A 72-residue minibinder against an HTH LytTR-type domain

A proline sat in the middle of a target loop at this site, its nonpolar ring following a phenylalanine and preceding a lysine. Beside that loop lay a patch of isoleucines and aromatic side chains, with charged residues nearby. The target was an HTH LytTR-type domain-containing protein from Cytophagales, possibly just one domain of it. Every structure and binding outcome here was computed, and none was measured.

Target sequence: MKQTSISIGGRQNVNPKEVIRLQADINYTRVFLADGKKILVATTLKEIEIRFSAFPKFVRINKSVIINIDCIKYINDEQIIFQNGETLTPSRRRKKAFFAIYHH

Starting binder: MSLRQFKVLILAKQVEKFLGFFKTKGEQERVRAKLRVFLKKMAAAGTDAEFQKHQDQLTALAVELKEEAERQ

Co-folded model of the target and the binder:
Amino acid sequence: MKQTSISIGGRQNVNPKEVIRLQADINYTRVFLADGKKILVATTLKEIEIRFSAFPKFVRINKSVIINIDCIKYINDEQIIFQNGETLTPSRRRKKAFFAIYHH
Amino acid sequence: MSLRQFKVLILAKQVEKFLGFFKTKGEQERVRAKLRVFLKKMAAAGTDAEFQKHQDQLTALAVELKEEAERQ
């Protein structure tokens, strides 16, 4: 039986199917789960990106945020709405190639 | 465009990034070709369930290819 968990530091693992997004916060990374729970870990977003690198659905959209595209319910010019109702509104200056692809 | 079309475009870009894990252009082309089989099936999927099935196959193959490379 194949285990599908990923280490996020602090002796904590997550099932990638349950992760909506990961957000850098000064000294921590905040892991947002589908059930609304949040986990704080000291592991940098850069290190987490490496750990998630075999899972193409995890997309780093700027220096602060990695999202799980499987968890997107809706996306438009201004925001990403996740399946659990949570939203992400990137700053205007940081709307990168990710949002440009949506308009392509 | 539809959300499914958007996801295919994003995953195609992610596949290109993933190729950097492999050392030679020959291996990168081999890996690209294998992963694009599932990208094409995703693009042709008629339902969200079919799309997700092929996306899961893409992910499983990417994991296996990375593990195979690490064993060598």

The binder met the target mainly through helices 1 and 3. Each variant was made from the best design so far, called the parent sequence, and compared with it.

Variant 1. K7V+L9I changed two residues in helix 1. Binder K7 had rested against target I69, while L9 only grazed target I101 and H104. Binding-wise, the variant was predicted to be severely impaired. No reliable complex emerged. Both new side chains branch at the beta carbon, which helices tend to disfavor, but the two effects could not be separated.

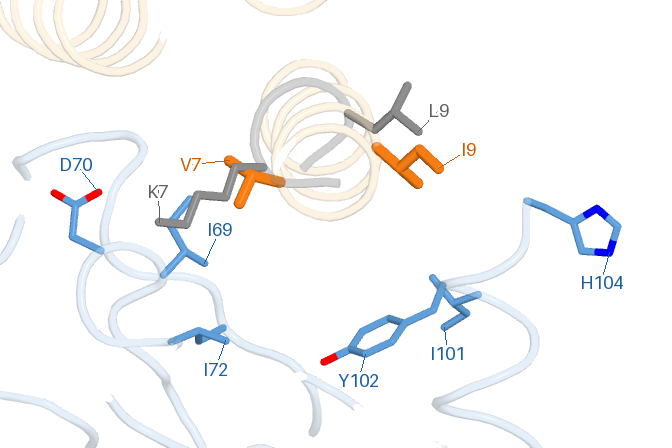
K7V+L9I near target I69, I101 and H104, with old side chains in gray, new ones in orange and target residues in blue. The close-ups each come from a single predicted structure, whose polar contacts are dashed; the description keeps to bonds found in a majority of the models.

Variant 2. L11M replaced a helix 1 leucine that lay against target P56 and I69. In predicted binding, the advantage went to the parent sequence. The variant had no well-defined placement on the target, leaving no contacts to explain why so conservative a replacement fell short in this background.

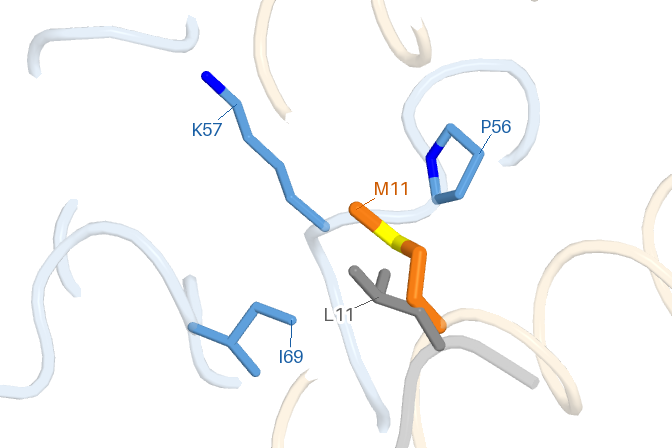
L11M with target P56, K57 and I69.

Variant 3. L11D put an aspartate in place of the same leucine, next to target P56 and I69. By prediction, it strongly disfavored complex formation, and the binding geometry was uncertain. A short, charged side chain would probably give up water here without covering either nonpolar partner.

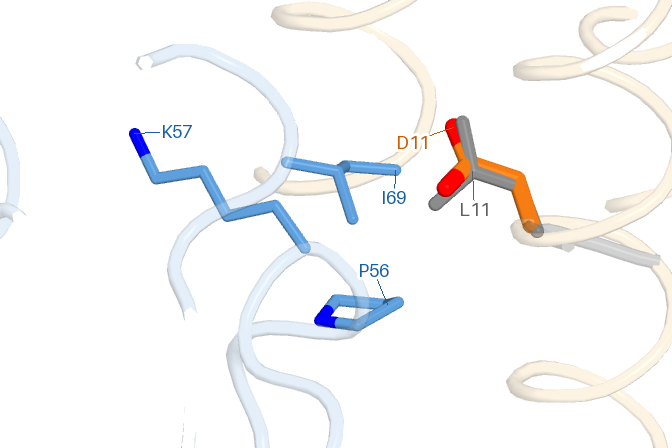
L11D laid onto the parent's pose, beside target P56, K57 and I69.

Variant 4. F6E+K13E introduced two glutamates into helix 1. Binder F6 had nestled among target I75, F98, I101 and Y102, and K13 had leaned on I101. Swapped into the parent sequence, the pair impaired modelled binding, and no dependable pose was found. A carboxylate in that hydrophobic cluster was a plausible cause, though K13E may have contributed.

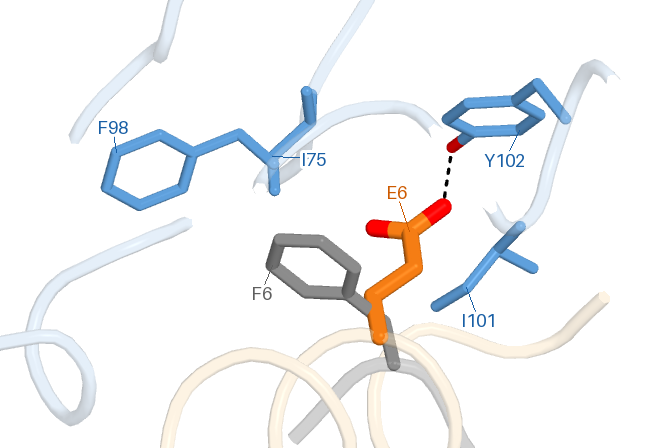
F6E with target I75, F98, I101 and Y102.

Variant 5. F6M+Q52H exchanged the ring in that cluster for methionine and also altered Q52, a helix 3 residue that just brushed target D70. The expected effect on affinity was very detrimental. The complex could not be placed with confidence. Methionine may have been a poor substitute for a broad, rigid ring, but it was not tested apart from Q52H.

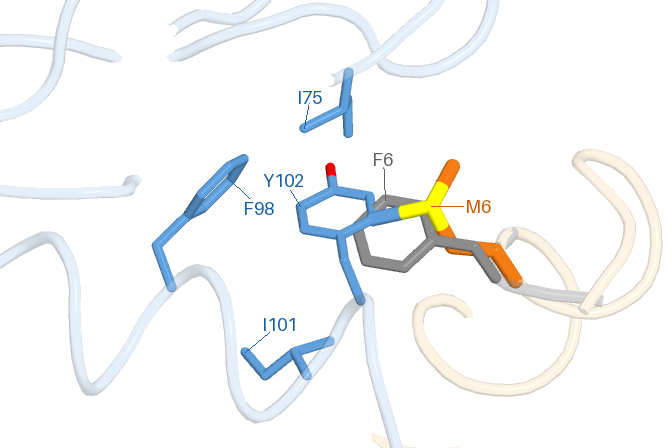
F6M with target I75, F98, I101 and Y102.

Variant 6. L3G removed the side chain that had covered target I72 near the start of helix 1. Judged against the parent sequence, it conferred greatly diminished predicted binding. No convincing pose remained. Glycine offers almost no packing surface and tends to loosen a helix, and either could have mattered.

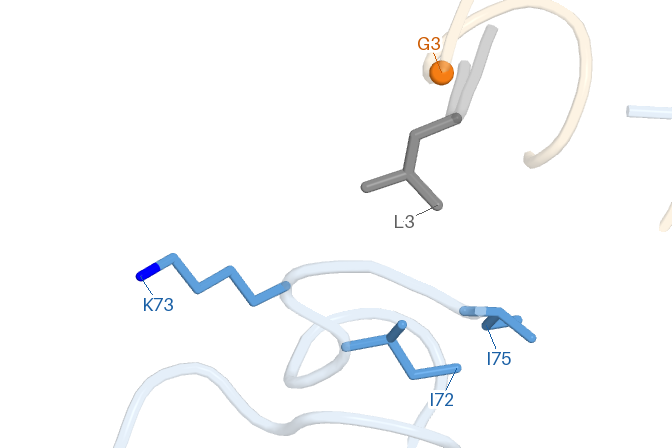
L3G with target I72, K73 and I75.

Variant 7. L3M gave the same position, packed against target I72, a longer, unbranched side chain. Binding-wise, the variant was predicted to be improved, and it became the parent sequence. M3 made only light contact with target I72, K73 and Y102, while binder K7 gained a salt bridge to target D70. The benefit may have come from a small adjustment of the helix that allowed this pairing, since M3 itself packed loosely.

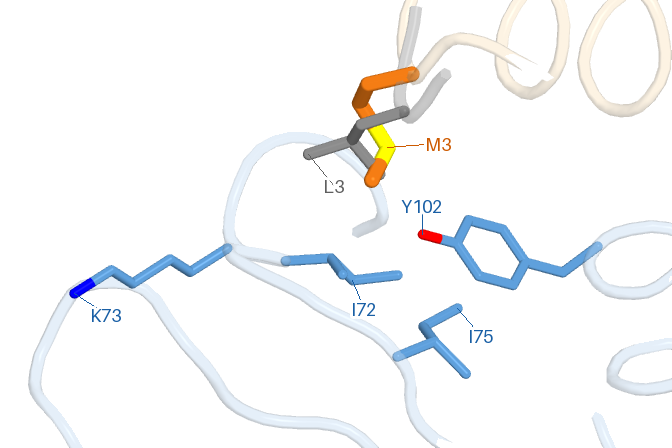
L3M with target I72, K73, I75 and Y102.

Variant 8. Q55Y replaced the helix 3 glutamine that hydrogen-bonded to target D70. In computed binding, the parent sequence had a large advantage. The variant found no trustworthy pose. A bulky ring may have fitted poorly between target K57 and D70, although there were no contacts to confirm it.

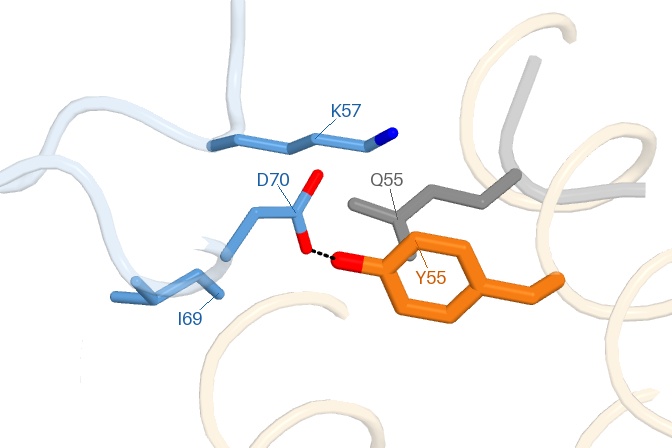
Q55Y with target K57, I69 and D70.

Variant 9. F6L, with no accompanying replacement, changed the phenylalanine that touched target I75, F98, I101 and Y102. It was predicted to disfavor complex formation heavily. L6 kept only Y102 as a partner. Hydrophobicity alone seemed insufficient, with the larger, flat ring needed to span the cluster.

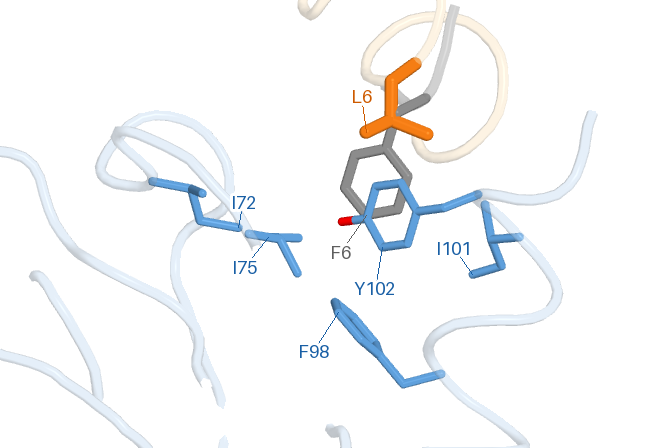
F6L with target I72, I75, F98, I101 and Y102.

Variant 10. K7F replaced the helix 1 lysine that now both lay against target I69 and paired with D70. Swapped into the parent sequence, it weakened predicted binding. The binder adopted a different pose, with F7 against target I67, I69, I72, I75 and I80. This added hydrophobic contact apparently did not make up for losing the salt bridge and the original arrangement.

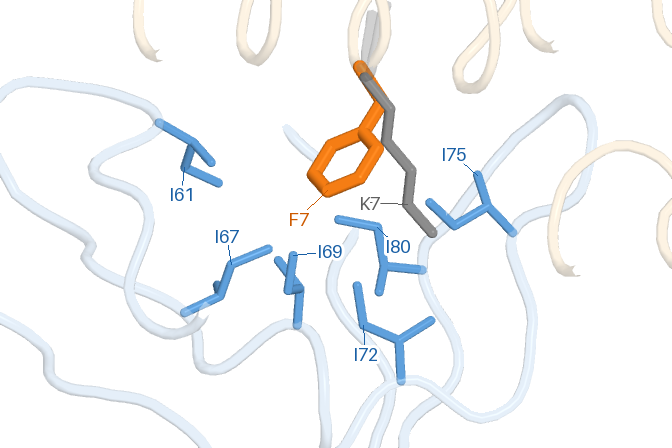
K7F with the old binder laid onto the new pose, among target I67, I69, I72, I75 and I80.

Variant 11. Q14F replaced a helix 1 glutamine that hydrogen-bonded to the backbone of target P56 and F58 and lay against P56 and V59. The computed effect on affinity was sharply detrimental. F14 touched target A54 and P56. Elsewhere, binder M1, F21 and L58 gained contacts with target H104, S53 and P56, respectively. A phenyl ring cannot supply the amide's hydrogen bonds, and the extra packing probably failed to compensate.

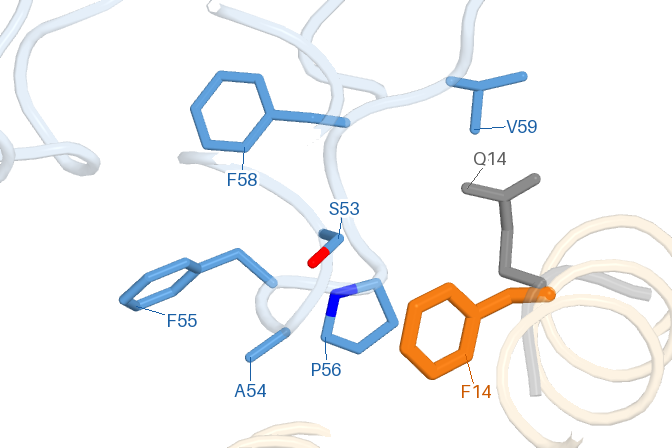
Q14F with target A54, P56, F58 and V59.

Variant 12. F6Y added a hydroxyl to the ring seated among target I75, F98, I101 and Y102. Judged against the parent sequence, it conferred diminished binding in the prediction. Y6 retained all the same partners, so the contacts did not explain the loss. Partly burying a polar group in this cluster may have carried a cost.

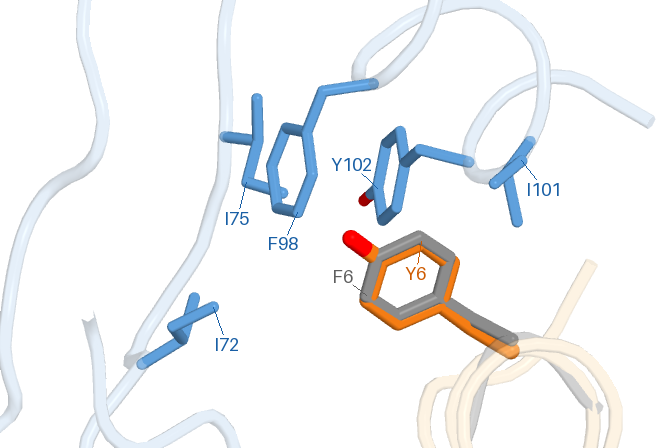
F6Y with target I72, I75, F98, I101 and Y102.

Variant 13. L11M again replaced the leucine against target P56 and I69, now in a parent sequence carrying M3. Binding-wise, the variant was modelled as improved, and it was carried forward. M11 kept both partners and reached target K57, and binder L58 settled against P56. Binder Q14 lost its hydrogen bond to the P56 backbone but kept the one to F58. Methionine's reach may have helped cover the loop. Since variant 2 had gone the other way, any benefit seemed to depend on L3M, or else on variability in the predictions.

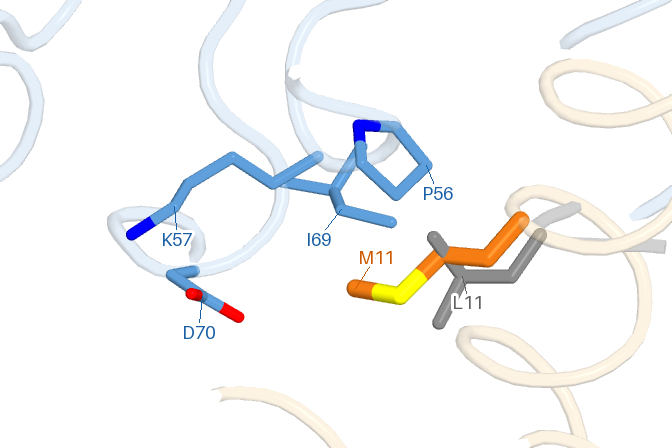
L11M with target P56, K57, I69 and D70.

Variant 14. T59D replaced the helix 3 threonine that rested on target F55. In predicted binding, the parent sequence came out ahead. D59 formed a salt bridge with target K57 and no longer packed against F55. Binder M11 lost its K57 contact, while M3 closed in on target Y102. The new ion pair may not have repaid the cost of placing a charge beside a nonpolar stretch of the loop.

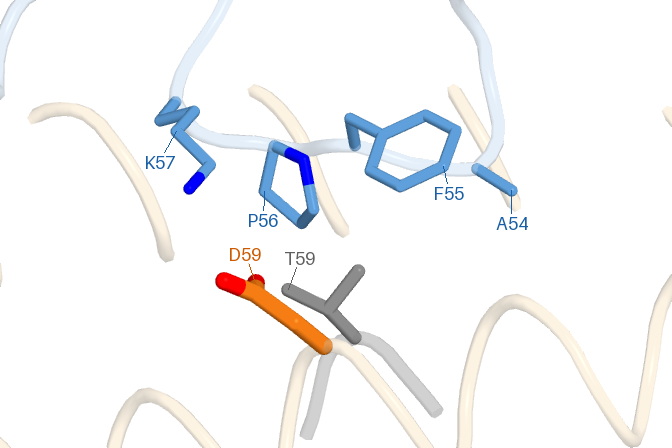
T59D with target A54, F55, P56 and K57.

Variant 15. K23P+Q55E changed a binder loop lysine with no lasting target contact and the helix 3 glutamine hydrogen-bonded to target D70. Together they were predicted to favor complex formation, and both entered the parent sequence. P23 also made no persistent contact. E55 formed a salt bridge with target K57, although it sat close to the like charge of D70. That bridge could have helped, as could a loop stiffened by proline, but neither replacement was tested alone.

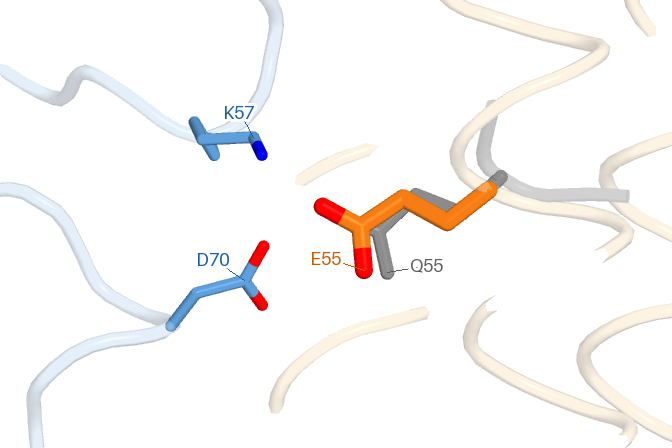
Q55E with target K57 and D70.

Variant 16. I10W enlarged the helix 1 residue packed among target V59, I69 and I101. Swapped into the parent sequence, it badly impaired computed binding. No reliable pose was obtained. The indole was probably too large for a space that isoleucine already occupied.

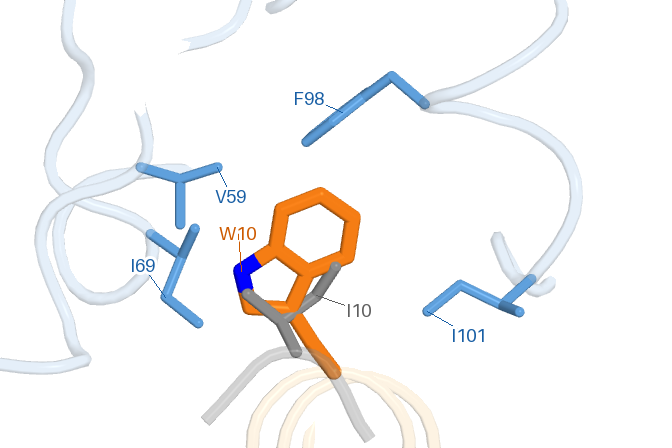
I10W with target V59, I69, F98 and I101.

Variant 17. T59D again replaced the threonine on target F55, this time with P23 and E55 present in the binder. The expected effect on affinity was strongly detrimental. D59 kept the F55 contact and paired with target K57, while binder M3 and V15 gained packing against target Y102 and P56, respectively. The contacts did not account for the drop, and losing F55 could not explain both T59D results. A poorly hydrated carboxylate could have explained both, perhaps worsened here by competition with binder E55 for K57.

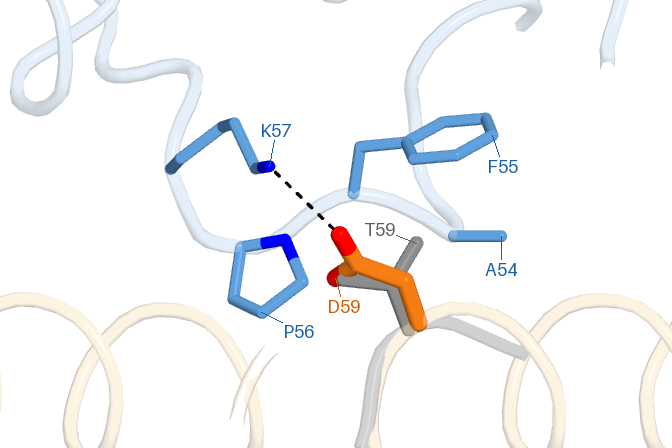
T59D with target A54, F55, P56 and K57.

Variant 18. K7Y replaced the lysine that lay along target I69 and bridged to D70. Judged against the parent sequence, it conferred much poorer predicted binding. The variant had no well-defined pose. Like phenylalanine and valine at this position, tyrosine could not offer a flexible hydrocarbon stem ending in a positive charge, which may have been what the spot required.

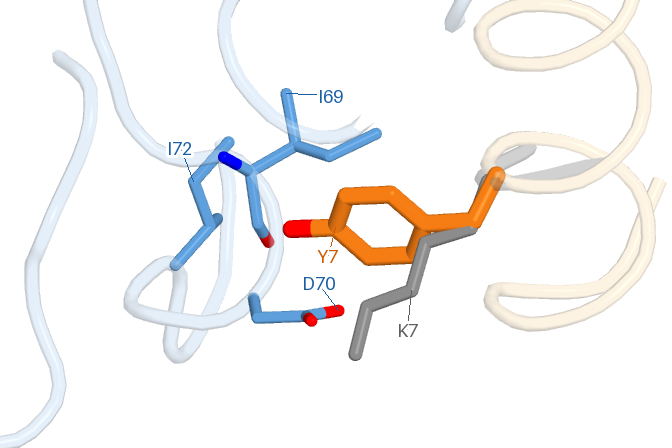
K7Y laid onto the parent's pose, beside target I69, D70 and I72.

The best design overall was variant 15, carrying L3M+L11M+K23P+Q55E. It was predicted to bind far better than the starting design, with a confidently modelled interface.

Final binder: MSMRQFKVLIMAKQVEKFLGFFPTKGEQERVRAKLRVFLKKMAAAGTDAEFQKHEDQLTALAVELKEEAERQ

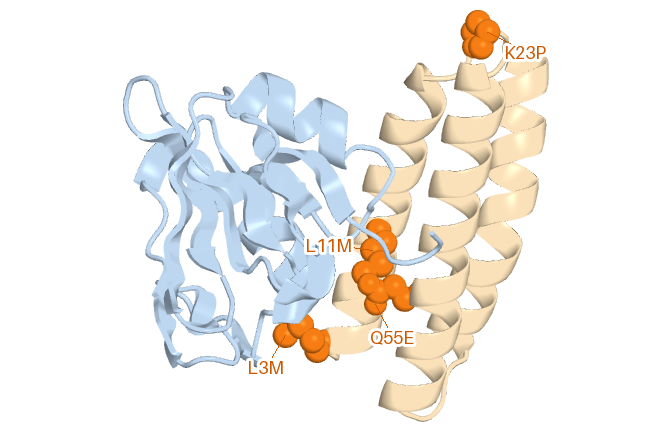
The final complex, with the target in pale blue, the binder in pale orange and side chains that differ from the start as orange spheres.

For this target, the predictions favored a closely fitted hydrophobic face on binder helix 1. Position 6 did best as phenylalanine, spanning target I75, F98, I101 and Y102, and position 10 as isoleucine against V59, I69 and I101. Methionine was preferred at position 3, despite its light contact, and at position 11 beside target P56, but there only once M3 was present. Two polar residues complemented this face: lysine at 7 for target I69 and D70, and glutamine at 14 for the backbone of target F58.

On helix 3, the predictions favored threonine at 59 against target F55 and, in combination with P23, glutamate at 55 facing target K57. The final model also paired binder K17 with target E49 and binder D56 with target K17, and hydrogen-bonded binder K66 to target S53 and the I50 backbone, but those positions were never varied. The replacements to avoid, by these predictions, were glycine at 3, leucine or tyrosine at 6, aspartate at 11 or 59, and aromatic rings at 7, 10, 14 or 55. Extra contacts, even a new salt bridge, did not by themselves mean better predicted binding.